Student: The target is ribosome-binding factor A from Listeria innocua serovar 6a.

Target sequence: MNVRANRVSEQMKKELGDILNRKIKDPRLGFVTVTGVDVTGDLQEAKVFISILGTDKEKENTLLALEKAHGFIRSEIGRRIRLRKVPEMSFEIDNSIAYGNRIDELLRDLNNDQ

Starting minibinder: SYAEYQRLKEQVSAKVAEFRRLTNEIERLEERKDASGDGDLRRRLAERIDELSDQAFEVKKETLDLVDQIKALQ

Modelled complex:
């Protein structure tokens, strides 16, 4: 059990949610939900799990925009969380849960309406 | 209430459509800018792209605020 890694994971989840949706102006970055963050016990790496609203193309564009914004995201995390070194982040799409009976399900319904 | 939920859902749908309209237009202008060797045209296109990008960002924030309101109903 690593209390510090768990605390950093929860802090990163909160801050990444704000950063990704409200601080990045790149129009290719769509609507993103951070569903989880797993930080390694040595605090060197973080897996960031995300759910993305949109078509397959929009999801791909969002992942590319996140990669391009990596430096900005790292800088924002470093300002918001007291860490000696910001963990190296990788983004993965979360296919493991039915997240959408709240946000994702609502937005999927809206995307399918014609 | 159900009526409020439906009203917010319609607003989110309209905002998502507007966001897509703006991002599609930005893509078209980027292609036109990349194809142009005319310095004045490129500058005007870059200014328009920046303006539309700001609009898209505002629409995105408005959409997320509406989604927050929907979440508060639940």
């Amino acid at each position: 059990m690593n209390v510090r890694a768990n605390r950093v994971s929860e802090q990163m989840k909160k801050e990444l949610g704000d950063i990704l949706n409200r601080k990045i102006k790149d129009p290719r970055l769509g609507f993103v939900t951070v569903t989880g963050v797993d930080v390694t016990g040595d605090l060197q790496e973080a897996k960031v799990f995300i759910s993305i609203l949109g078509t397959d193309k929009e999801k791909e564009n969002t992942l590319l925009a996140l990669e391009k914004a990596h430096g900005f995201i790292r800088s924002e995390i470093g300002r918001r969380i007291r860490l000696r070194k910001v963990p190296e982040m990788s983004f993965e799409i979360d296919n493991s849960i039915a997240y959408g009976n709240r946000i994702d399900e609502l937005l999927r319904d809206l995307n399918n309406d014609q | 209430s159900y009526a409020e939920y439906q009203r917010l859902k319609e607003q989110v749908s309209a905002k998502v459509a507007e966001f897509r309209r703006l991002t599609n237009e930005i893509e078209r202008l980027e292609e036109r800018k990349d194809a142009s060797g005319d310095g004045d045209l490129r500058r005007r296109l870059a200014e328009r792209i920046d303006e539309l990008s700001d609009q898209a960002f505002e629409v995105k924030k408005e959409t997320l605020d509406l989604v927050d309101q929907i979440k508060a109903l639940q």

All structures and binding outcomes here are computed predictions, not measurements.

Could V12I+F57D give the binder a tighter hold on the target?

Tutor: No, the predicted hold stays similar, so the starting design remains the template, the best so far. Binder Phe57 lies against the target's Arg22 to Lys25 stretch, while Asp57 reaches only Lys25. Ile12 trades valine's contact with target Leu110 for a brush with Ile103 and Leu106. New contacts may compensate, including a salt bridge from binder Asp54 to target Lys25.

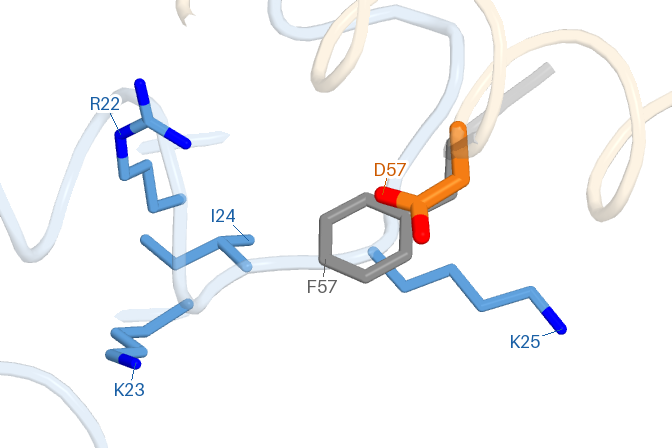
F57D beside target Arg22 to Lys25, with the old side chain gray, the new one orange and target residues blue. In every panel, a dashed line is a polar contact in that particular model; the description keeps to bonds found in a majority of the models.

Student: Tell me whether I26M+K60I leaves binding better or worse than the template's.

Tutor: Far worse, by prediction. In the template, Ile26 rests on target Pro27, and Lys60 lies against target Phe31 while hydrogen bonding to the backbone of Leu29 and Gly30. An isoleucine side chain cannot make those bonds, which may explain the drop, but the candidate cannot be placed reliably, so its contacts are unknown.

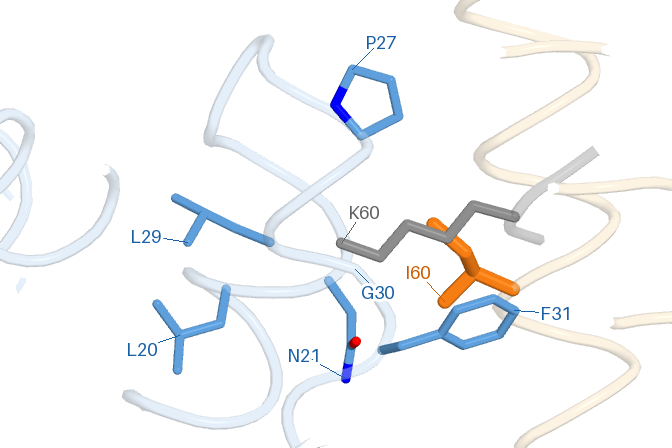
K60I near target Leu29, Gly30 and Phe31.

Student: Is R20V+D54L a neutral change as far as binding goes?

Tutor: No, it's predicted to be detrimental. Binder Arg20 forms a salt bridge with target Glu58 and a hydrogen bond with Asn111, while binder Asp54 grazes target Lys25. Neither replacement keeps a stable contact, and binder Val12, Phe57 and Ile70 lose some packing too. These hydrophobic side chains probably suit the polar partners poorly.

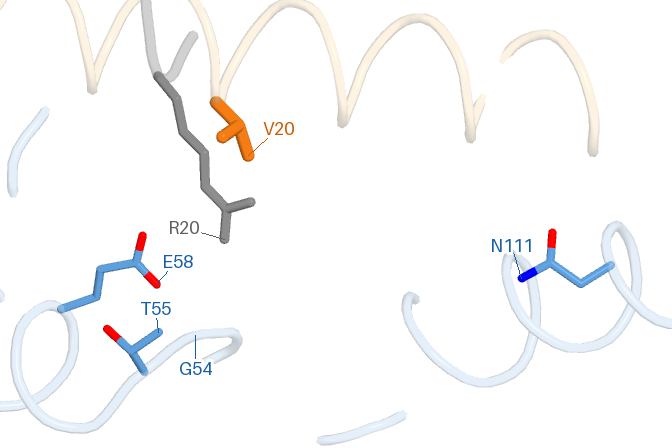
R20V with target Glu58 and Asn111.

Student: How would R20M+F57G change the interaction with the target?

Tutor: It would be expected to weaken it. Met20 touches target Leu53 but has no charge to pair with Glu58. Gly57, lacking a side chain, gives up the ring's contact with target Arg22 to Lys25. The binder also shifts on the target, and either replacement could be responsible.

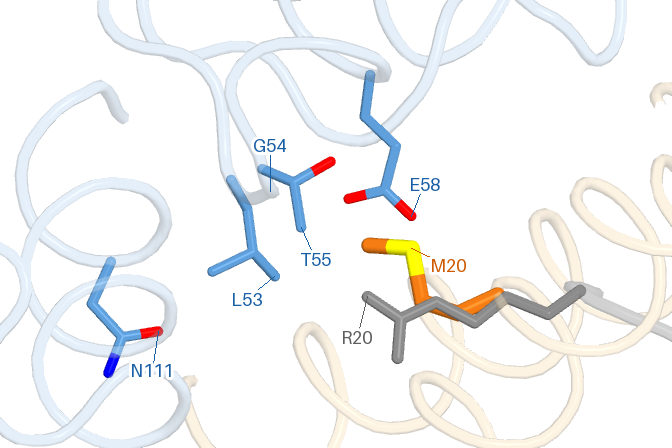
R20M among target Leu53, Glu58 and Asn111.

Student: I'm thinking about K9N+R20Y for the binder. Worth it?

Tutor: Probably not; binding is predicted to fall. Lys9 lays its long carbon chain against target Leu106 and Leu110, whereas the shorter Asn9 only skims target Leu107. In a shifted pose, Tyr20 meets target Phe31 and Glu58 and hydrogen bonds to the backbone of Leu53, but the salt bridge is gone. The new contacts apparently do not repay the losses.

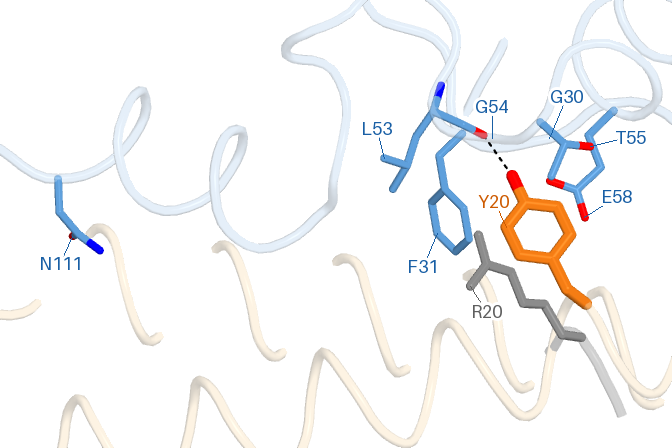
R20Y with target Phe31, Leu53 and Glu58.

Student: How does S13V+I26Q fare compared with the template?

Tutor: It fares worse in the predictions. Ser13 sits against target Leu110 and Ile26 against target Pro27, and both replacements leave only glancing contact. Binder Lys9, Val12 and Ile70 also lose packing on the target helix carrying Leu106 and Leu110. That may outweigh a new hydrogen bond from binder Lys60 to the backbone of target Leu20.

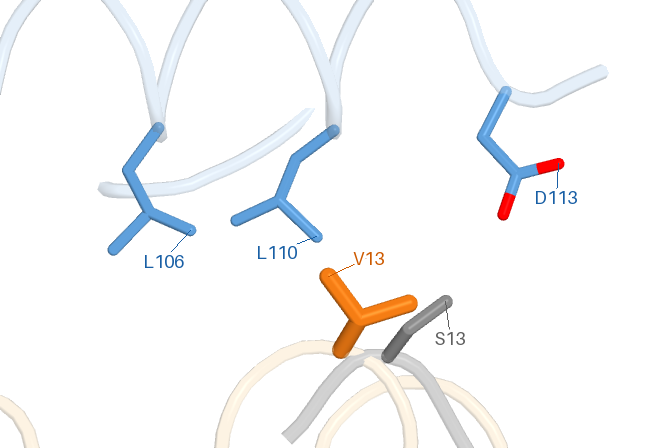
S13V near target Leu106 and Leu110.

Student: Could F19A+K60Q give the binder a tighter hold?

Tutor: No, a far looser hold is predicted. Binder Phe19 and Lys60 both lean on target Phe31. Alanine removes the aromatic ring, and glutamine is shorter than lysine and uncharged, so it may serve the target's loop backbone less well. With no trustworthy pose for this candidate, that remains an inference.

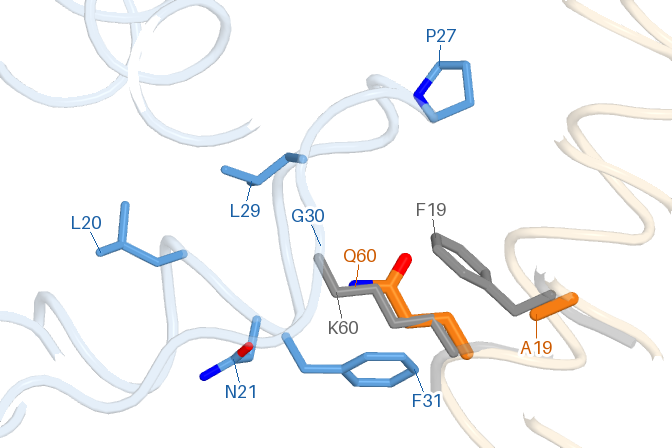
F19A+K60Q laid onto the template's pose, with target Leu29, Gly30 and Phe31.

Student: Tell me whether F19L+I70W binds better or worse than the template.

Tutor: Worse, as modelled. Leu19 still meets target Phe31, and Trp70 keeps isoleucine's contact with target Leu106 while adding Arg102, so the local contacts don't explain it. Elsewhere, binder Val12, Thr23 and Phe57 lose touch with target Leu110, Pro27 and Lys23, respectively, which suggests a poorer overall fit.

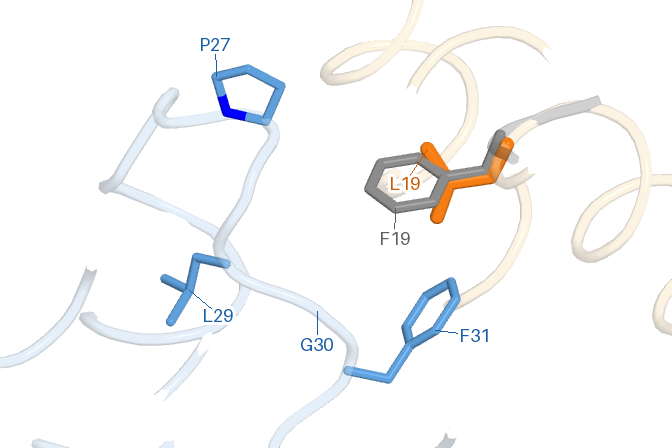
F19L beside target Pro27, Gly30 and Phe31.

Student: Is F19I+K60Q neutral for binding?

Tutor: No, it's predicted to be severely detrimental, and no dependable pose emerges. Isoleucine keeps a sizeable hydrophobic group where binder Phe19 meets target Phe31, yet the drop is large, as with alanine. Suspicion falls on the shared loss of Lys60 and its bonds to the target backbone, though both candidates also lose the Phe19 ring.

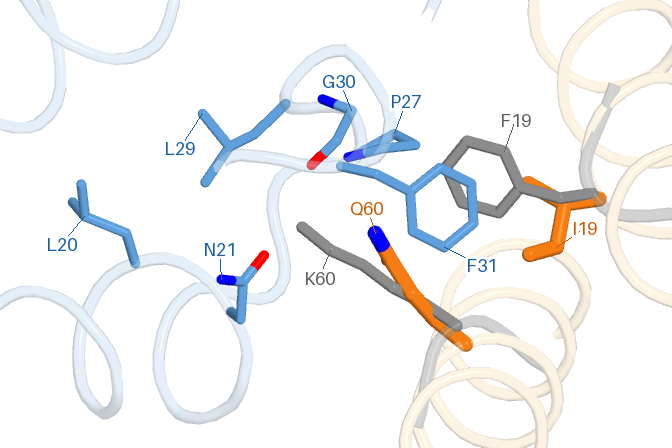
F19I+K60Q overlaid on the template's pose, near target Leu29, Gly30 and Phe31.

Student: How would K60Y+K71W change the interaction?

Tutor: It would greatly weaken it, according to the prediction, and the binder's position is again uncertain. In the template, Lys71 only brushes target Arg102 and Ile103, while Lys60 bonds to the target's loop backbone. A rigid tyrosine seems a poor substitute for that flexible, charged donor, although the bulky tryptophan could also interfere.

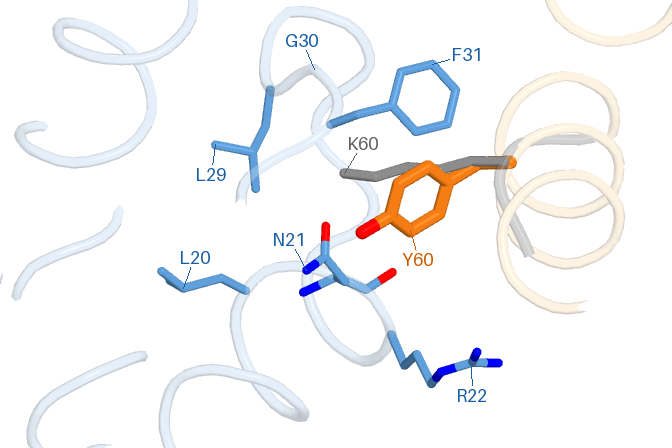
K60Y laid onto the template's pose, with target Asn21, Leu29, Gly30 and Phe31.

Student: I'm considering S13A+I26V. Worth it?

Tutor: Not for binding; no change is expected. Ala13 gives up serine's contact with target Leu110 and just reaches Ile103, while Val26 touches target Pro27 more lightly than isoleucine does. Binder Val16 gains target Leu53, but binder Val12 and Leu64 lose packing. The smaller side chains seem tolerated, and the template stays unchanged.

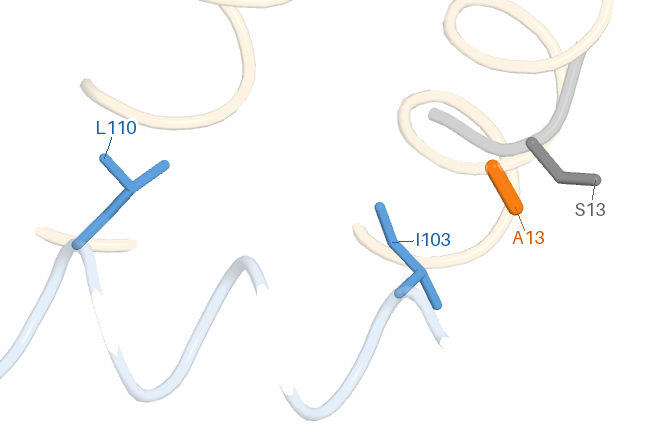
S13A with target Ile103 and Leu110.

Student: Briefly, how does F57Y+D65E fare against the target?

Tutor: About as well as the template, by prediction. Tyr57 keeps only the Lys25 part of phenylalanine's packing on the target, but hydrogen bonds to the backbone of target Arg22. Glu65 loses aspartate's salt bridge to that arginine despite having the same charge. The binder shifts and its Lys9 pairs with target Asp104, so gains and losses may cancel.

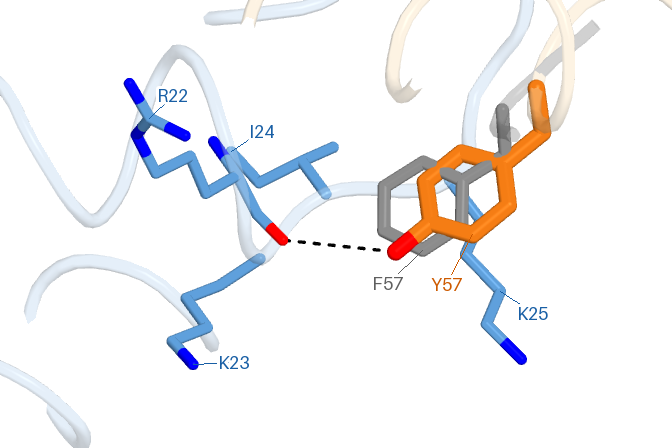
F57Y alongside target Arg22, Lys23, Ile24 and Lys25.

Student: Could I26V+V67A give the binder a tighter hold?

Tutor: Yes, a tighter hold is predicted, and this candidate becomes the template. Both side chains shrink, lightening the contact of position 26 with target Pro27 and of position 67 with target Ile103. Binder Asp54 gains a salt bridge to target Lys25, while binder Val12 leaves target Leu110. Less bulk may let the helices settle better, but the contacts don't clearly explain the gain, and neither replacement appears alone.

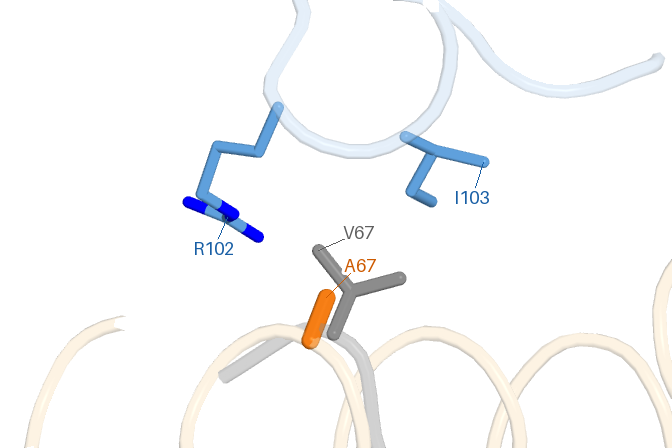
V67A next to target Arg102 and Ile103.

Student: Tell me whether S13A+S53T leaves binding better or worse than this new template's.

Tutor: Neither; predicted binding looks about equal, so they are not kept. Thr53 retains serine's contact with target Pro27 and adds Lys25, plausibly through its extra methyl group. Position 13 swaps faint contacts with target Leu107 and Leu110 for a faint one with Ile103.

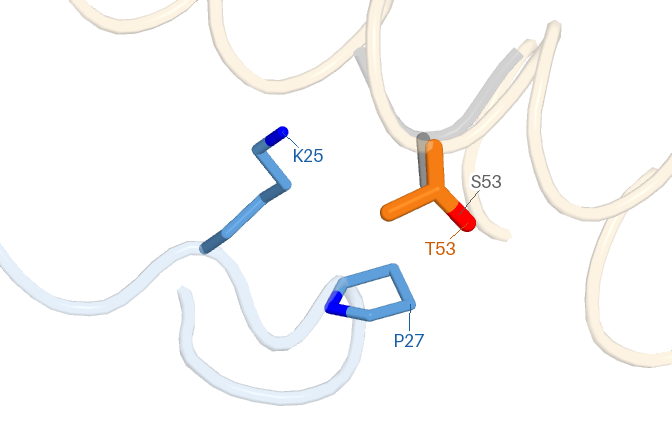
S53T with target Lys25 and Pro27.

Student: Is E10R+L64Y a neutral change?

Tutor: No, it's predicted to be strongly beneficial, and both replacements join the template. Leu64 rests against target Asn21, Arg22 and Phe31. Tyr64 lies against target Asn21, Phe31 and Ile103, and adds hydrogen bonds to Asn21 and the backbone of Val32. Binder Thr63 also gains target Ile103. Position 10 has no lasting contact before or after, so tyrosine's mix of ring and hydroxyl is the likelier explanation, though a contribution from Arg10 cannot be excluded.

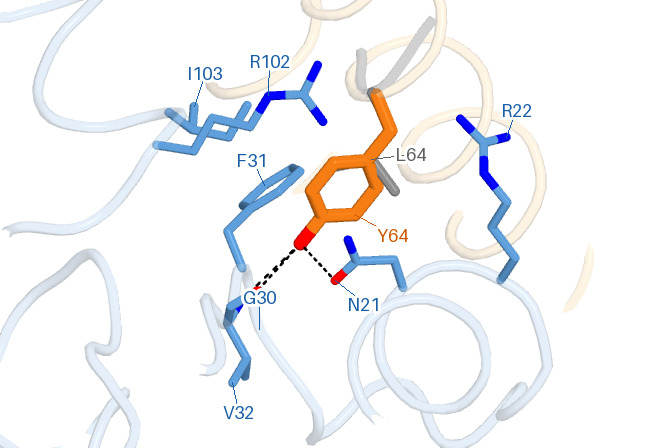
L64Y among target Asn21, Phe31, Val32 and Ile103.

Student: How would V16M+E27D change the interaction?

Tutor: It would weaken it, as modelled. Binder Glu27 forms a salt bridge with target Lys57, and Asp27, one carbon shorter, apparently cannot reach. Met16 keeps valine's contact with target Phe31 but exchanges Leu107 for Leu53, and binder Thr63 loses target Ile103. Either replacement could carry the cost.

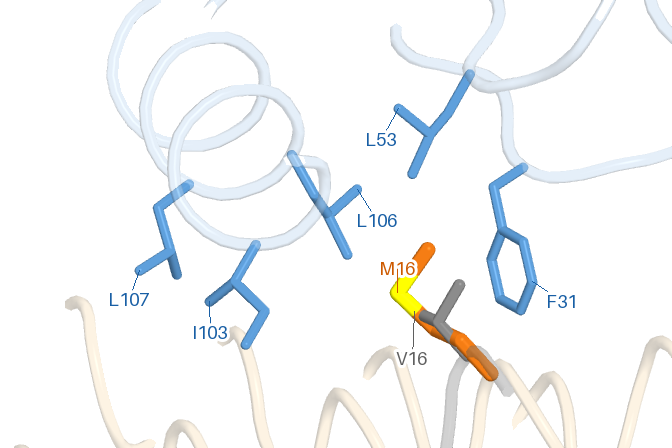
V16M near target Phe31, Leu53 and Leu107.

Student: I'm thinking about Y5F+Y64H. Worth it?

Tutor: Not for binding; little change is expected, and the template stands. Position 5 makes no consistent contact either way. His64 keeps the hydrogen bond to target Asn21 and the packing on Asn21 and Ile103, but loses Phe31 and the Val32 backbone bond. That suggests a polar ring reaching target Asn21 and Ile103 supplies much of what matters here.

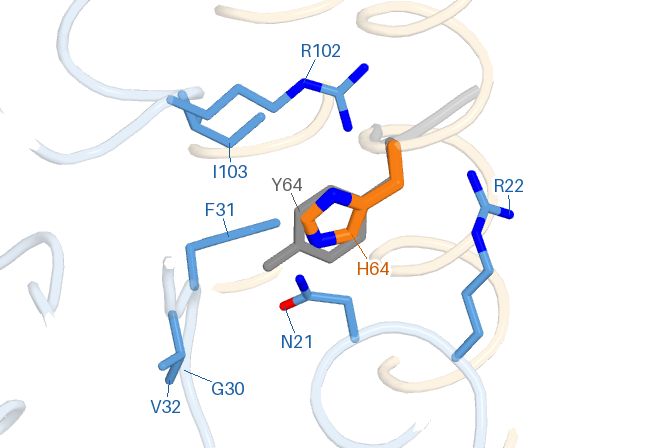
Y64H with target Asn21, Phe31, Val32 and Ile103.

Student: Which design comes out best overall?

Tutor: The one carrying E10R+I26V+L64Y+V67A. It is predicted to bind far better than the start, with a confidently modelled interface.

Final sequence: SYAEYQRLKRQVSAKVAEFRRLTNEVERLEERKDASGDGDLRRRLAERIDELSDQAFEVKKETYDLADQIKALQ

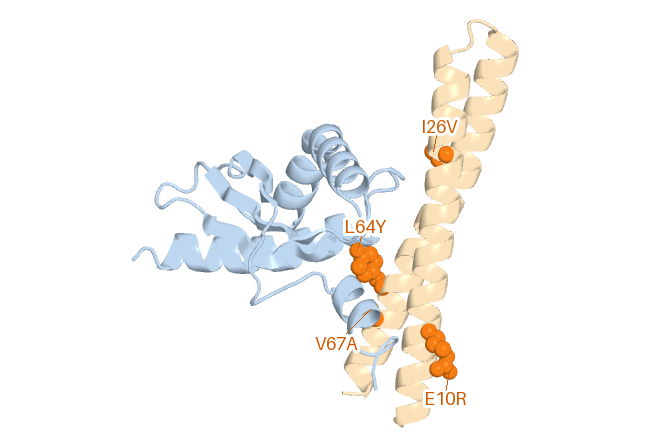
The whole final complex, with the target pale blue, the binder pale orange and side chains that differ from the start as orange spheres.

Student: What does this target want from a binder?

Tutor: The predictions favor a binder that surrounds target Phe31, here with Val16, Phe19, Lys60, Thr63 and Tyr64. Lysine at 60 looks especially important, probably because it also bonds to the target's loop backbone. Every candidate lacking it fares far worse, though each carries a second replacement. At binder position 64, they favor a hydrogen-bonding ring, tyrosine or histidine, that reaches target Asn21 and Ile103.

Around that center, they favor complementary charges with enough reach: binder Arg20 for target Glu58, Glu27 for target Lys57, Asp54 for target Lys25, and Asp68 for target Arg22 and Arg102. Binder Lys9 and Ile70 cover target Leu106, and modest side chains at binder positions 23, 26 and 53 meet target Pro27. Alanine suits position 67, at least alongside Val26, while binder position 57 appears to accept aspartate or tyrosine as well as phenylalanine.

They argue against replacing the binder's Lys60, removing the charge at 20 or giving up the ring at 19. Shortening Glu27 or enlarging positions 16 and 70 also accompanies weaker predicted binding, although paired replacements leave the individual causes uncertain.